Target, a TonB-dependent receptor from Verrucomicrobiaceae (possibly a single domain of it): MAIHKSDIIRAKDSLDVSGKSLSGEKTGAQVLYATAEYVVGSPALALNDVIELADIPAGATVVPELSYVRKSFGDRDVKVSLGDKDANDRFGVVGTMGSGVPEGPHFFGYDGASQATFGYQRSENIPKYAETTRVKATINQLSTSVPAQEKLQFGIAYRVQG

Starting nanobody, numbered sequentially along the chain: QVQLVESGGGSVQAGGSLRLSCAASGSISNIFLKAWFRQAPGKGREGVAVIYDNGYYADAVKGRFTISQDNAKNTLYLQMNSLKPEDTAMYYCAALQILGTLSSGHIIVARLYWGQGTQVTVSS

All structures and binding effects described here are computed, and none has been measured.

The first mutant is V109I, in the nanobody's CDR3, where valine packs against L32 in a target strand. Binding is predicted to stay about the same. Isoleucine keeps L32 and also reaches target Q30, but the pose shifts, and a salt bridge between binder K62 and target D111 is among the contacts lost. The site seems to accept a slightly longer branched side chain without rewarding it. The starting design remains the running best.

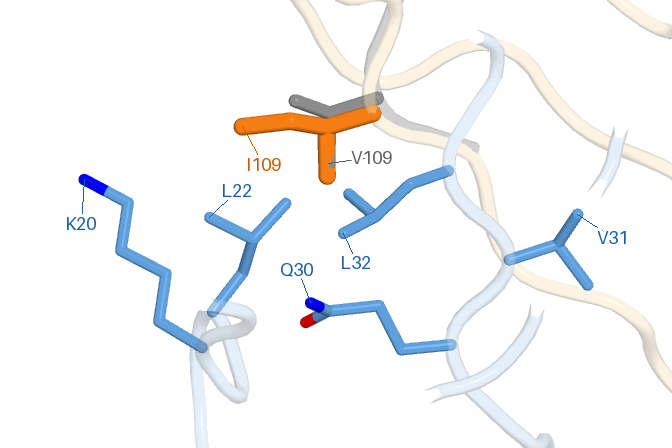
V109I near target L22, Q30 and L32, with the old binder laid onto the new pose, the old side chain gray, the new one orange and target residues blue. The close-ups each come from a single predicted structure, whose polar contacts are dashed; a bond that most other predictions lack is treated as absent in the text.

Y56M changes a CDR2 tyrosine that lies against H106, F107 and Y110 in a target loop and hydrogen bonds to that histidine and the backbone of target P105. The change is predicted to strengthen binding. Methionine gives up the hydrogen bonds and the Y110 contact but still packs on target H106 and F107, while binder F37 gains a contact with target E65. A flexible, nonpolar chain may fit these rings more comfortably than tyrosine does. This mutant becomes the running best.

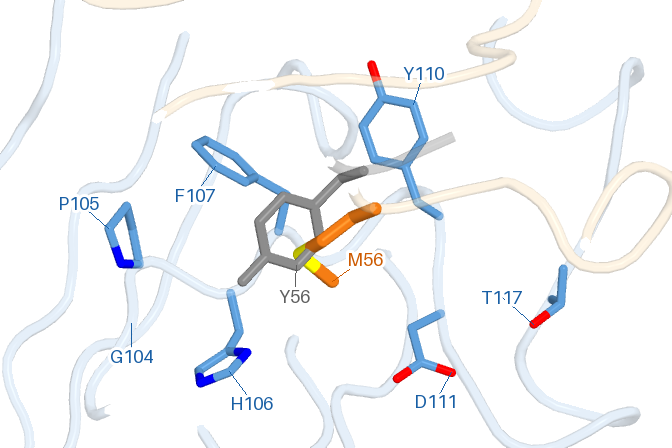
Y56M beside target P105, H106, F107 and Y110.

Next is L112Y, at a CDR3 leucine that rests on the target's helical L66 in the running best. The computed result is much weaker binding. No reliable pose emerges, so the tyrosine's contacts are unknown. A rigid ring with a polar tip may suit this nonpolar spot less well than leucine's shape.

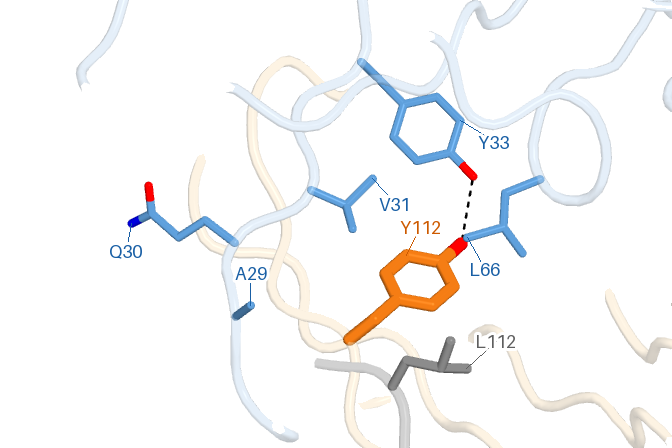
L112Y with target V31, Y33 and L66.

In CDR1, A35Q lengthens an alanine that only grazes target Y110. This is predicted to diminish binding sharply. Glutamine makes no more than glancing contact with target F107 and Y110, the pose moves, and binder L33 comes off target L66. The longer polar side chain probably disturbs the surrounding fit while gaining little of its own.

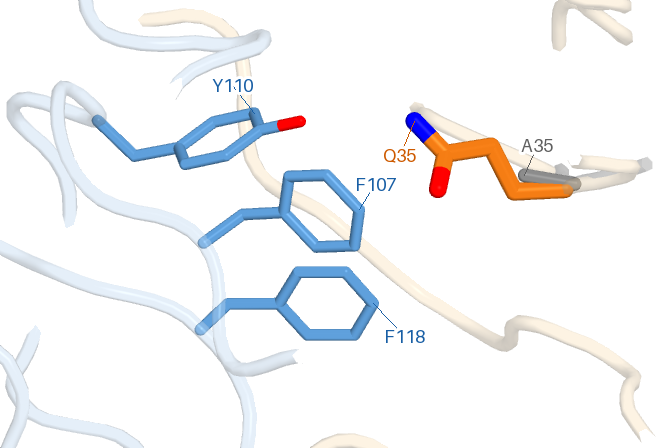
A35Q near target F107, Y110 and F118, with the old binder superimposed on the new pose.

A110M alters a CDR3 alanine whose backbone hydrogen bonds to the backbone of target V31. Predicted binding weakens. Methionine preserves that bond and adds packing on target Y33, and binder L96 takes over from binder L33 against target L66. The added bulk may push its neighbors into a less favorable arrangement, despite the new contact.

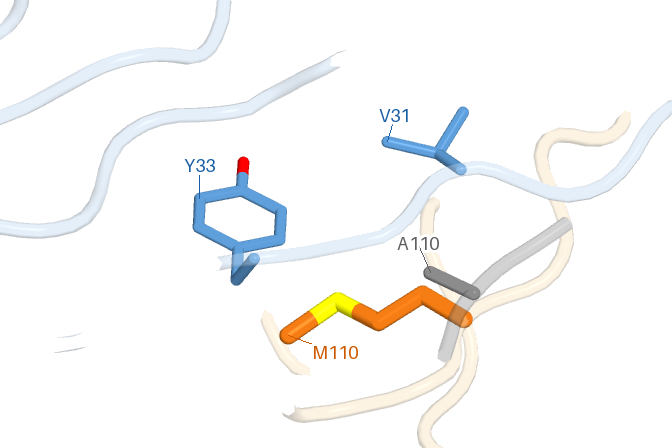
A110M next to target V31 and Y33.

The mutant L96W enlarges a CDR3 leucine seated on V31 and Y33 of a target strand. A large loss of binding is predicted. Tryptophan hydrogen bonds to target Y33 and packs on it, L66 and F107, but the nanobody shifts. Binder F32 leaves target Y68, binder F37 leaves target E65, and binder V50 trades target Y110 for F118. The indole appears to make its contacts at the expense of the wider interface.

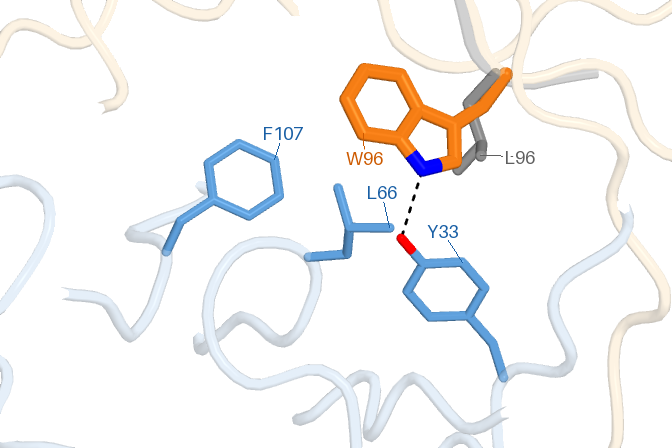
L96W among target Y33, L66 and F107, with the old binder aligned to the new pose.

Y52Q replaces a CDR2 tyrosine that, in the running best, packs on target P105 and hydrogen bonds to target R70. The swap is predicted to boost binding. Glutamine retains P105 and loses the bond to R70, while binder D59 gains a hydrogen bond to the backbone of target G112. The slimmer side chain may let CDR2 settle better along the target loop, though the local contacts alone do not explain the gain. The running best now carries Y56M and Y52Q.

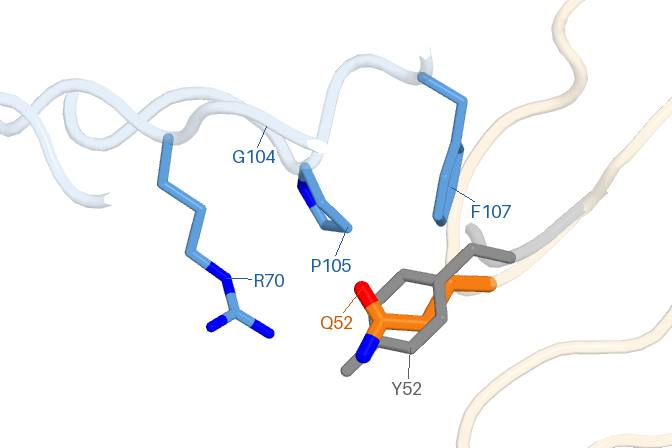
Y52Q near target R70, P105 and F107.

M56S shortens the CDR2 methionine that packs on target H106 and F107. Binding is predicted to weaken greatly. Serine only brushes the target loop, and binder F32 loses its contact with target F107, although binder N54 picks up target P102. Taken with the tyrosine result, this suggests that position 56 needs enough nonpolar length to cover the rings, and that being smaller is no advantage in itself.

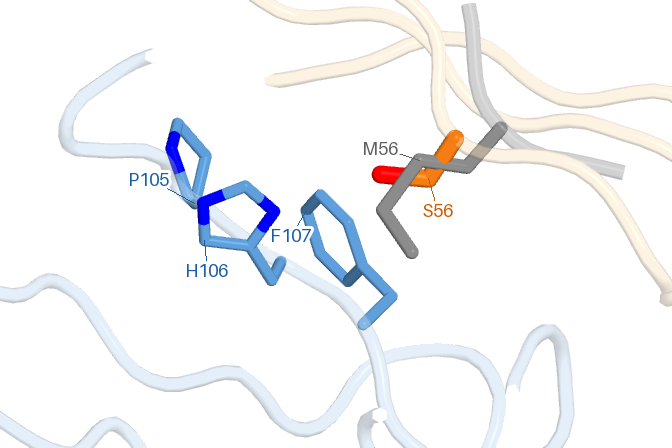
M56S facing target P105, H106 and F107.

With L112I, the CDR3 leucine on target L66 becomes its isomer. The prediction is a steep drop in binding. Isoleucine touches target A29, V31 and L66 and forms a backbone hydrogen bond with A29, but the pose changes. Binder F32, L33 and V50 lose their contacts with target F107, L66 and Y110, respectively. Since tyrosine also fares poorly here, the position seems to depend on leucine's particular shape, and even moving the branch nearer the backbone may reposition the loop.

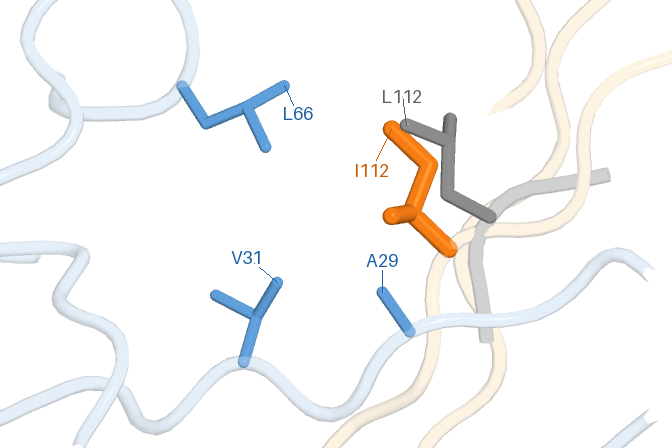
L112I with target A29, V31 and L66.

A58D puts a negative charge in CDR2, at an alanine that makes only faint contact with target Y110. It is predicted to diminish binding substantially. Aspartate finds no stable partner on the target, binder M56 comes away from target H106 and F107, and binder F32 also loses F107. A carboxylate may be poorly tolerated beside binder D59, which already lies close to the target's acidic D111.

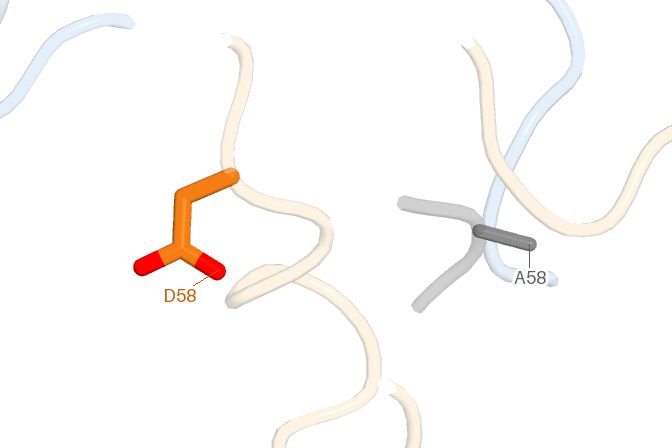
A58D, with the old binder laid onto the new pose and no target residue near enough to be drawn.

V109I is now made in the running best that contains M56 and Q52, where the valine still packs on target L32. Predicted binding is essentially unchanged. Isoleucine contacts the same leucine and adds nothing new, so these two nonpolar, β-branched residues look interchangeable in both backgrounds. Valine stays.

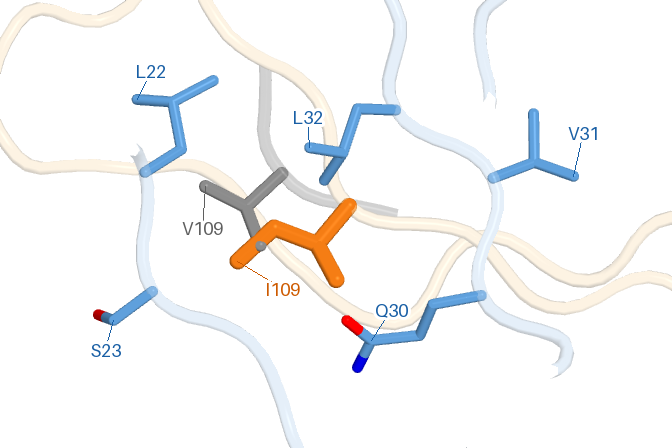
V109I in the updated nanobody, near target L22, Q30 and L32.

A110G removes the methyl group from the CDR3 alanine that pairs, backbone to backbone, with target V31. This change is predicted to weaken binding severely, and the mutant cannot be placed on the target with confidence. Glycine can make the same backbone bond in principle, but its flexibility may loosen the strand-like shape that the pairing requires. With methionine also disfavored, alanine seems to balance backbone order against bulk.

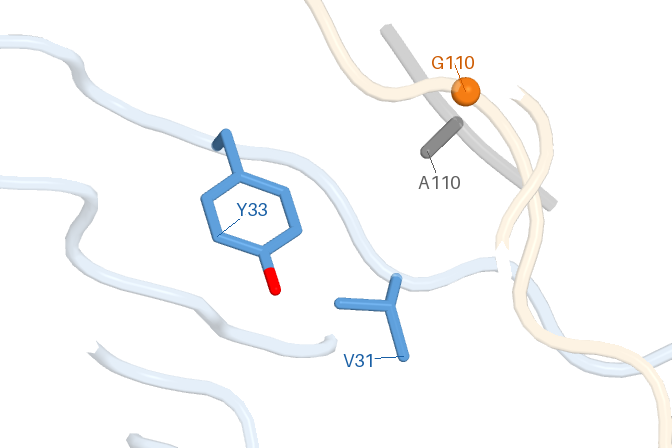
A110G beside target V31 and Y33.

V109F brings an aromatic ring to the CDR3 position where valine meets target L32. Computed binding falls a long way. The pose is too uncertain to assign contacts. Phenylalanine is nonpolar like valine and isoleucine, so its size or its lack of a β-branch is the likelier difficulty.

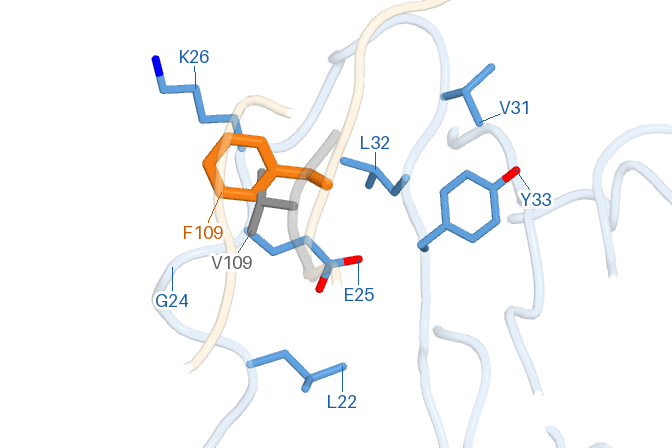
V109F near target L22, K26, L32 and Y33.

The same valine on target L32 becomes proline in V109P. Here the change is predicted to diminish binding heavily, and no dependable pose is found. Position 109 lies between binder I108 and A110, which both hydrogen bond to the backbone of the target strand. Proline's ring restricts the backbone and may bend this segment out of alignment.

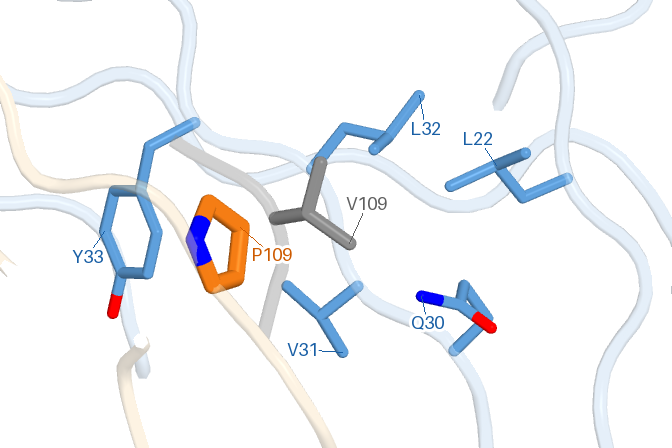
V109P near target V31, L32 and Y33, with the mutant laid onto the earlier design's pose.

In CDR1, F32V shrinks a phenylalanine that packs against the target's aromatic Y33, Y68 and F107. Much weaker binding is predicted. Valine holds no lasting contact with the target, and binder D59 loses its backbone hydrogen bond with target Y110. A short aliphatic side chain evidently cannot span these rings, which probably removes an anchor for the whole pose.

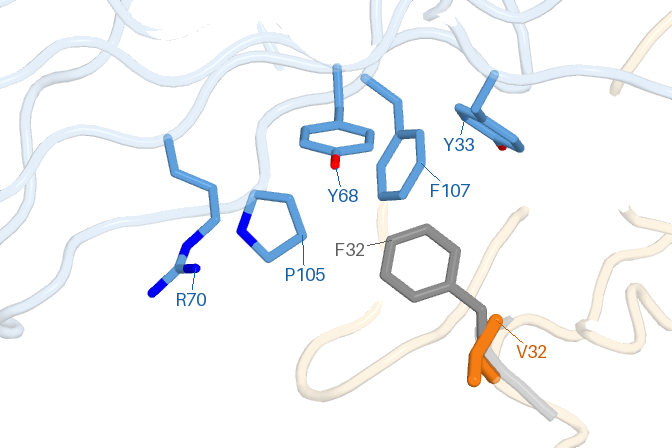
F32V facing target Y33, Y68 and F107.

V109W places tryptophan where the CDR3 valine contacts target L32. The mutant is predicted to weaken binding by a wide margin. Tryptophan still packs on L32, but binder F32 loses target F107. Keeping the local contact is apparently insufficient: across the variants tried, only the compact, β-branched residues that favor an extended strand are tolerated here.

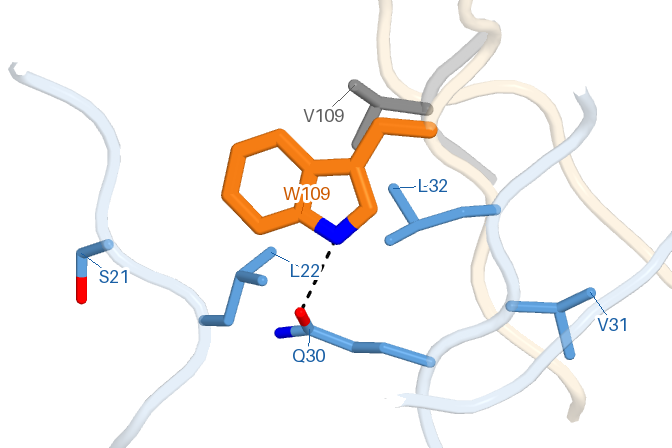
V109W near target L22, Q30 and L32.

The best design overall carries Y56M and Y52Q. It is predicted to bind much more strongly than the starting nanobody, with moderate confidence in the modelled interface.

Its sequence: QVQLVESGGGSVQAGGSLRLSCAASGSISNIFLKAWFRQAPGKGREGVAVIQDNGMYADAVKGRFTISQDNAKNTLYLQMNSLKPEDTAMYYCAALQILGTLSSGHIIVARLYWGQGTQVTVSS

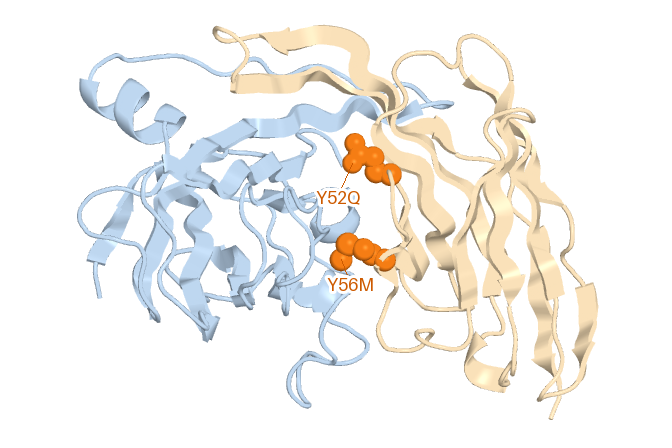
The whole final complex, with the target pale blue, the nanobody pale orange and the changed side chains, Q52 and M56, as orange spheres.

For this target, the predictions favor a CDR3 that runs alongside an exposed strand, with binder H106, I108 and A110 hydrogen bonding to the backbone of target T35, Y33 and V31. That segment does best with valine or isoleucine at 109 and alanine at 110. Nearby, leucine is preferred at binder 96, on target V31 and Y33, and at binder 112, on target L66. Binder position 32 favors phenylalanine's ring, which reaches target Y33, Y68 and F107.

Along the target loop from P105 to A113, the predictions favor flexible side chains of moderate size in CDR2: glutamine at 52 against P105 and methionine at 56 against H106 and F107. Binder L33 and V50 add nonpolar packing on target F107, binder D59 hydrogen bonds to the loop's backbone, and binder K62 forms a salt bridge with target D111, although none of these is tested by a change of its own.

The changes to avoid, by the same predictions, are glycine or methionine at 110, proline or aromatic rings at 109, tryptophan at 96, tyrosine or isoleucine at 112, short side chains at 32 and 56, and glutamine or aspartate in place of the alanines at 35 and 58, respectively. New contacts at one position tend not to pay when they displace the packing around target L66 and F107.